A nanobody against a putative thioredoxin from Methanosphaera stadtmanae

A loop methionine is the landmark of this site on the putative thioredoxin of Methanosphaera stadtmanae, offering a flexible, nonpolar side chain beside accessible backbone. Nothing here has been assayed: structures and effects on binding are all model predictions.

Target sequence: MVVLLEVFTSKNCPFCPKAIAAVEEAVKELGSQVEYKHYDVDEDVDKTMEYKIMSVPTIVVNGRVAFRDAPEPKRLISKIKRNMK

Starting nanobody: QVQLVESGGGLVQAGGSLRLSCAASGFTISDKWMYWYRQAPGKEREWVAAIKDGGGRIRYADSVKGRFTISRDNAKNTVYLQMNSLKPEDTAVYYCNVLLFYPLPDESGYWGQGTQVTVSA

In silico complex, binder last:
Amino acid sequence: MVVLLEVFTSKNCPFCPKAIAAVEEAVKELGSQVEYKHYDVDEDVDKTMEYKIMSVPTIVVNGRVAFRDAPEPKRLISKIKRNMK
Amino acid sequence: QVQLVESGGGLVQAGGSLRLSCAASGFTISDKWMYWYRQAPGKEREWVAAIKDGGGRIRYADSVKGRFTISRDNAKNTVYLQMNSLKPEDTAVYYCNVLLFYPLPDESGYWGQGTQVTVSA
């Protein structure tokens, strides 16, 4: 089953680059098992409000908020794998 | 600490108007995305309007376009929602919110008590 991985960031967000790096590592490891989408809260306003994103970075796994921080890649990968079943 | 206090709700007949206020403290609204959401009985919270900057970045949900206007007064650190041509389906608790670059320690901290708007037929 393919896991939907969605990441919300902003250009001026200090911890967003680390969150993006962790997500990219997870995508590299998990390949086609993950569908990755990256949203910028200043451009993707409708999506940000629809998901009720009130802080950045935020990582959403299968439509549910999973992290409101920049997790270590292993921790993120473990979370994604739990959502494959 | 971040606080957002909604006010201005009430009972109004269909076709009427209300103006909601959101007083912010613990931060300055001038460079932040500020939001209005609403929650009708038995429904999920839904977004209504968003504003960042001096009107260059404003968004409305389709259901309120042309009837509601979001605005802000940076000197008063306050956001407004002018609601015109109100309909019974606008009946809800209205919540104000802000986008932060850090999480709050508790999920309940993202939502205040809101202000009740009731539109009678």

Numbering is sequential along each chain, not by an antibody scheme. That methionine is target M54, initially met by the binder's N97, L99, Y110 and W111, while binder L100 forms backbone hydrogen bonds with target M54 and V56. Substitutions are always in the binder, and each variant is built on and compared with the working design, the best so far.

Variant 1. Should L100F and E107V be made in CDR3, recognition of the target is predicted to improve. Position 100 keeps its backbone bonds, while 107 gives up a salt bridge to target R68. Binder P103 also leaves R68, but Y102 gains contact with target F15 and D69 and a backbone bond to V56. This closer fit may outweigh the lost charge pair. Both substitutions enter the working design.

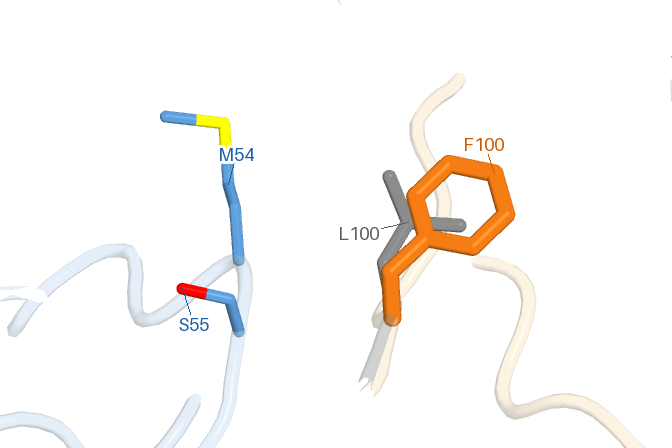
L100F beside target M54 and S55, with the old side chain gray, the new one orange and target residues blue. Only one of the repeated predictions is pictured each time, with dashes for its possible hydrogen bonds; the text follows the consensus of the predictions, so the two can differ.

Variant 2. Quick pass on L99R with F100W: modelled binding suffers badly, and no reliable pose emerges. Binder L99 had nestled among target V41, I53, M54 and V56. Burying a charge in that nonpolar patch is probably costly, though the larger ring at 100 may contribute.

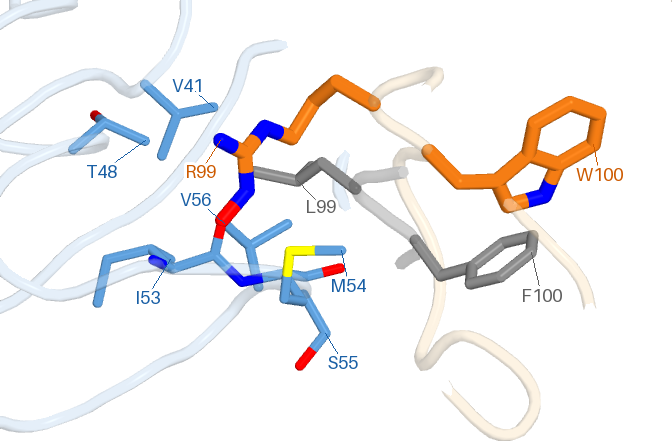
L99R and F100W near target V41, I53, M54 and V56.

Variant 3. Y102H with L104P renders the binder less potent in the prediction. Histidine preserves the tyrosine's contacts and adds a hydrogen bond to the backbone of target R68. Proline, however, loses the leucine's contact with target S55, and binder R57 loses its salt bridge to target D42. Proline may distort CDR3, but the two effects cannot be separated.

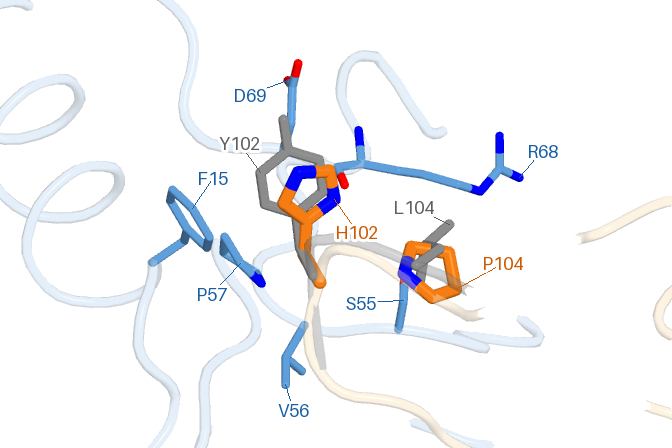
Y102H and L104P near target F15, S55, R68 and D69.

Variant 4. Should L104I be made alone, recognition is expected to stay about the same. Isoleucine only grazes target S55, where leucine rested, suggesting that this contact matters little. The working design keeps leucine.

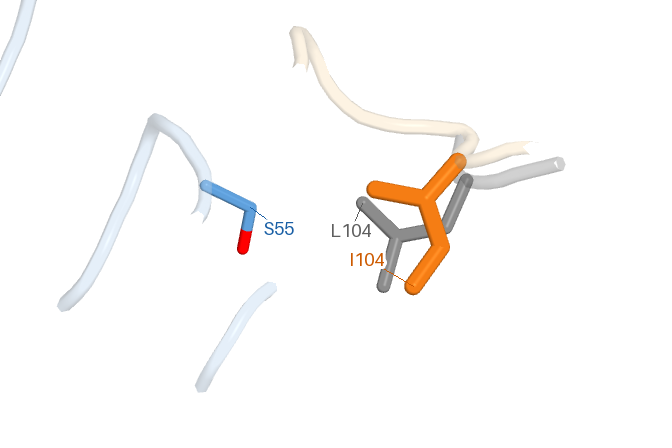
L104I beside target S55.

Variant 5. Quick pass on K52W, F100S and Y102W: predicted binding falls sharply. The complex cannot be modelled with confidence. Binder K52, in CDR2, can no longer form its salt bridge with target D42, position 100 loses its ring, and a bulkier ring replaces the one against target F15 and D69. Any of these could be responsible.

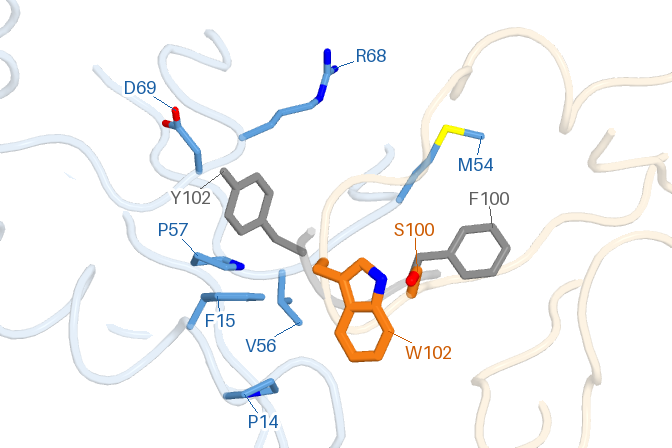
Y102W and F100S near target F15, M54, V56 and D69.

Variant 6. Together, R59K, F101Y and L104I render the binder more potent, as modelled. Lysine preserves the CDR2 contact with target V45 and salt bridge to D46, and I104 lies against target S55. The ring at 101 leaves target N12, C13 and P14, stays with S10 and V56, and hydrogen-bonds to D42, a natural partner for its new hydroxyl. Binder V107 now reaches target M54 and R68, although the R57 salt bridge and the Y102 contact with target F15 go. The hydroxyl plausibly helps, but is not tested alone. All three are carried forward.

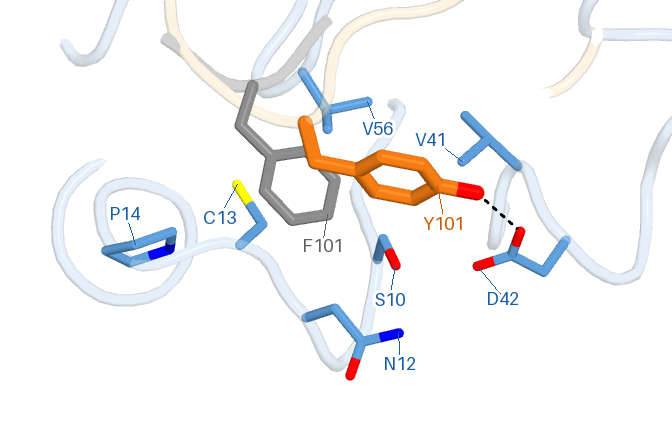
F101Y among target S10, N12, D42 and V56.

Variant 7. Should G55S be made in CDR2, predicted recognition continues essentially unaltered. Neither residue makes lasting contact with the target, and glycine stays.

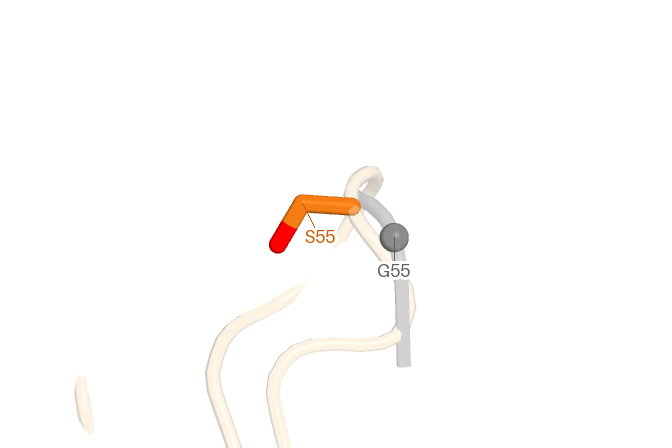
G55S, with no target residue close enough to draw.

Variant 8. Quick pass on F100H with V107M: the pair seems to hurt computed binding. Histidine keeps the backbone bonds and touches target S55, while methionine retains target M54 but loses R68. In the binder's framework, Y37 loses its hydrogen bond to the backbone of target M49, and R45 leaves target K52. New contacts, including Y35 and Y37 against target M54, apparently do not compensate.

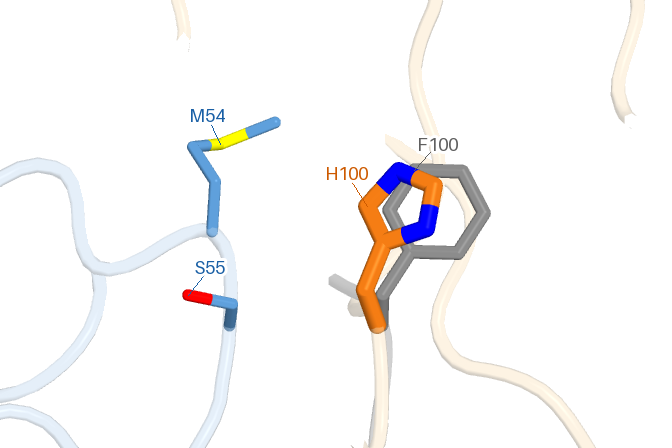
F100H beside target M54 and S55.

Variant 9. R57S, N97F and Y101T render the binder far less potent by prediction, with no dependable pose. Binder R57 had hydrogen-bonded to the backbone of target D42, and Y101 also bonded to that residue; both replacements are probably too short to do so. Phenylalanine at 97 may additionally crowd target M54.

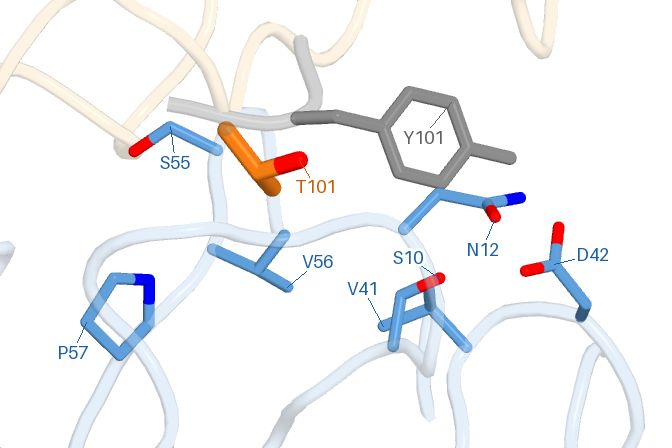
Y101T laid onto the earlier pose, near target S10, D42 and V56.

Variant 10. Should K52W and L99T be made, recognition is predicted to deteriorate severely. The binder's placement becomes uncertain. Tryptophan again removes a positive partner for target D42, while the smaller, more polar threonine likely underfills the patch around target V41, I53 and M54. Neither effect is isolated.

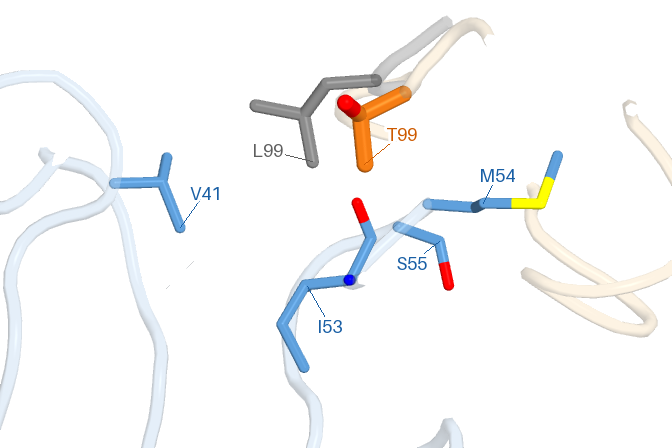
L99T laid onto the earlier pose, near target V41, I53, M54 and S55.

Variant 11. Quick pass on S108D: it seems to help modelled binding. The CDR3 serine had no stable partner, whereas aspartate forms a salt bridge with target R68; binder W111 also gains contact with target M54. The charge pairing given up at 107 thus returns one position along, and probably explains the gain. D108 joins the working design.

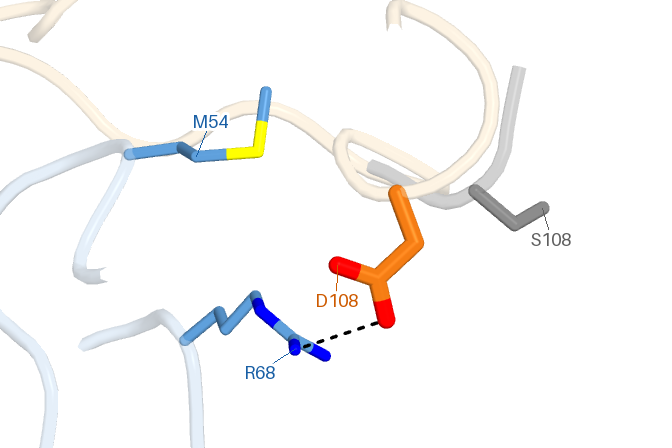
S108D near target M54 and R68.

Variant 12. F100G renders the binder much less potent in the model. The backbone bonds to target M54 and V56 survive, but the contact with S55 goes, and binder Y37 and A50 release target M49. New contacts with target S10, C13 and F15 evidently do not make up for this. Glycine may leave this stretch of CDR3 too flexible.

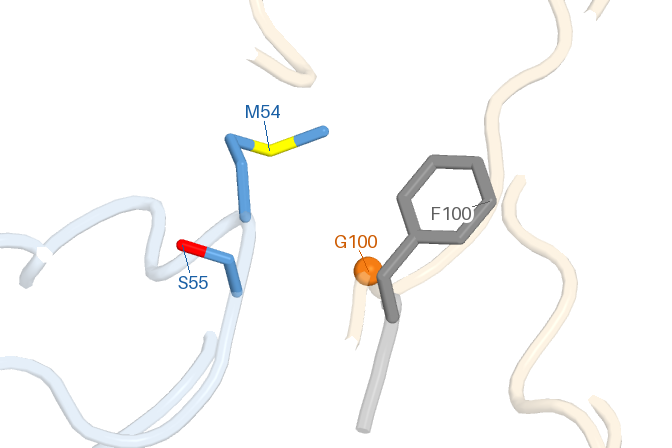
F100G beside target M54 and S55.

Variant 13. Should Y102G be made, predicted recognition deteriorates greatly. The backbone bond to target V56 persists, so the contacts do not explain the drop. Tyrosine may help hold the loop in shape.

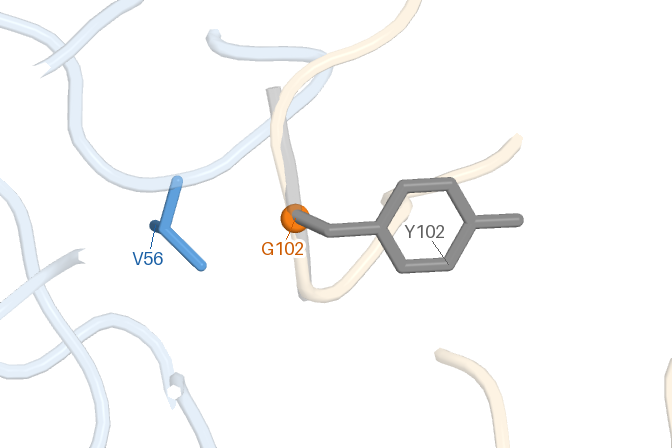
Y102G beside target V56.

Variant 14. Quick pass on P103L: computed binding suffers heavily. Leucine meets target F15, P57 and D69 just as proline did, but binder Y102 loses its backbone bond to target V56, and K59 loses some contact with target D46. Proline's restricted backbone probably keeps its neighbour aligned.

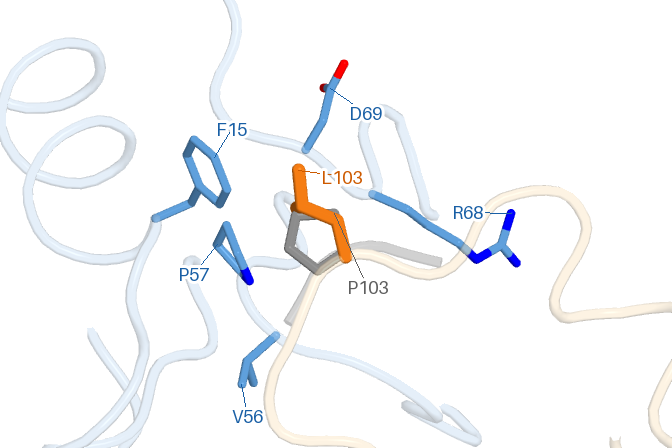
P103L among target F15, V56, P57 and D69.

Variant 15. L99Y renders the binder far less potent, by prediction, and leaves no credible pose. The space leucine fills against target V41, I53, M54 and S55 seems too tight for an aromatic ring. With the arginine and threonine variants, this suggests a preference for a medium-sized aliphatic side chain.

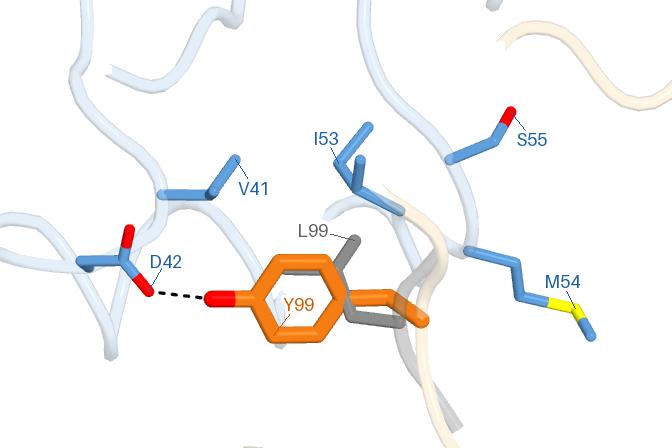
L99Y near target V41, I53, M54 and S55.

Variant 16. Should F100H, Y101W and P103Y be made, recognition is expected to deteriorate sharply. No convincing complex results. The variant removes both the hydroxyl bonded to target D42 and the proline against target F15 and P57, and adds bulk at each place; individual contributions are unresolved.

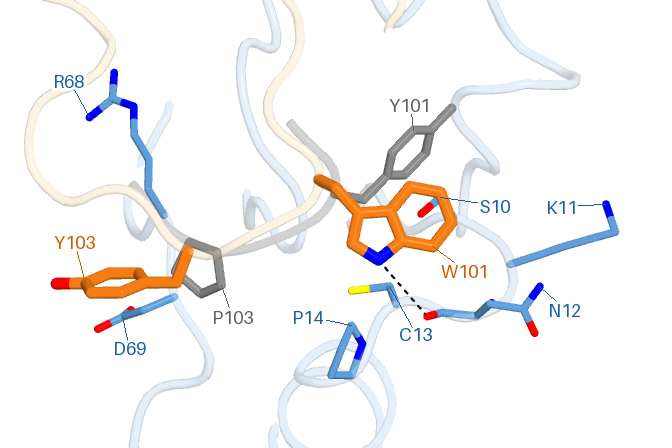
Y101W and P103Y near target S10, N12, P14, R68 and D69.

Variant 17. Quick pass on Y101H with V107F: predicted binding is much weaker. Histidine hydrogen-bonds to target S10 but loses D42 and V56, perhaps for lack of reach. Phenylalanine, like methionine earlier, keeps target M54 and loses R68. Binder L99 also withdraws from target M54 and S55, so the central fit may be disturbed.

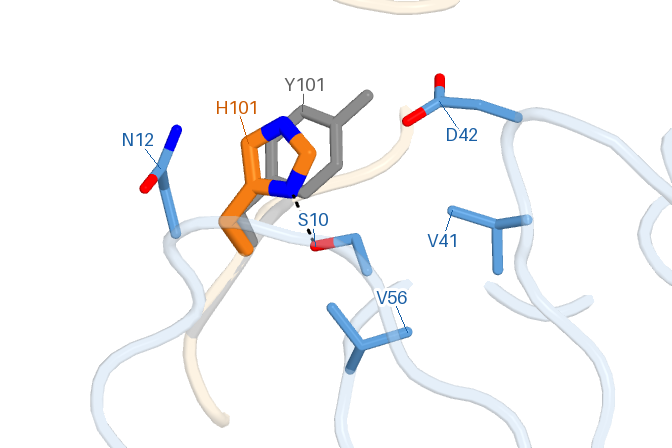
Y101H near target S10, D42 and V56.

Variant 18. P103I renders the binder less potent in the prediction. Isoleucine keeps target F15 and D69 but loses P57. As with leucine, the backbone bond from binder Y102 to target V56 disappears, again suggesting that proline shapes the loop.

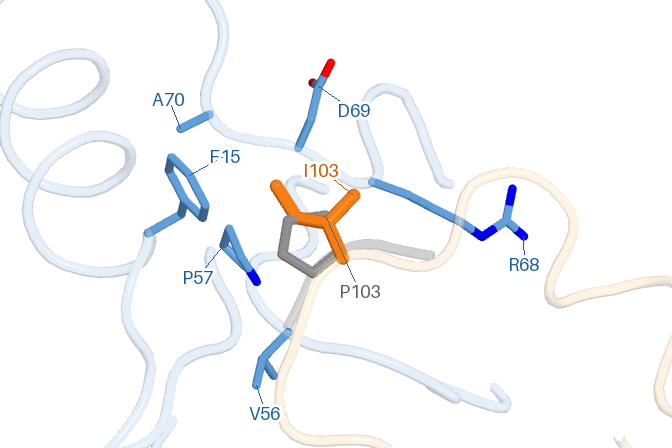
P103I among target F15, V56, P57 and D69.

The best design overall is variant 11, carrying R59K, L100F, F101Y, L104I, E107V and S108D. It is predicted to bind far better than the starting nanobody, with a confidently modelled interface.

Final sequence: QVQLVESGGGLVQAGGSLRLSCAASGFTISDKWMYWYRQAPGKEREWVAAIKDGGGRIKYADSVKGRFTISRDNAKNTVYLQMNSLKPEDTAVYYCNVLFYYPIPDVDGYWGQGTQVTVSA

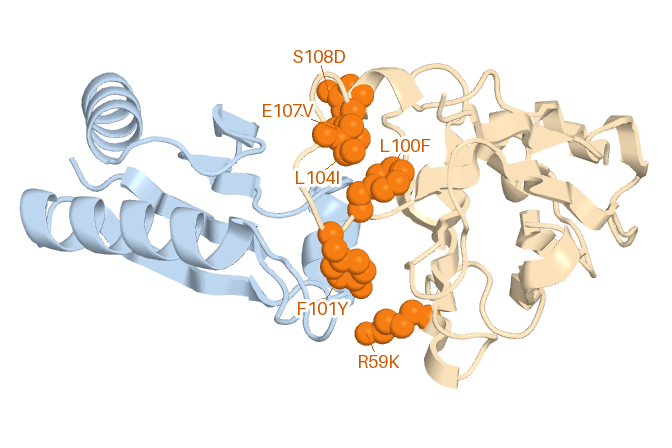
The final complex, target pale blue and binder pale orange, with side chains that differ from the start as orange spheres.

For this target, the predictions favor a CDR3 that pairs its backbone with target M54 and V56 and surrounds M54 with mostly nonpolar groups. In the binder, that means leucine at 99, phenylalanine at 100, tyrosine at 102 and proline at 103. Around this core they favor charge complementarity and hydrogen bonding: aspartate at 108 for target R68, lysine at 52 and tyrosine at 101 for target D42, and a positive residue at 59 for target D46. A compact valine suits 107. Support for 52, 59, 101 and 107 comes only from combined substitutions. The binder's W33, Y35, Y37 and W47, never varied, cover the helix bearing target V45 and M49.

The predictions argue against glycine at 100 or 102, replacing proline at 103, and an aromatic ring at 99, and probably against charged or small polar residues at 99 too. Serine at binder position 55 and the choice of leucine or isoleucine at 104 appear to matter little.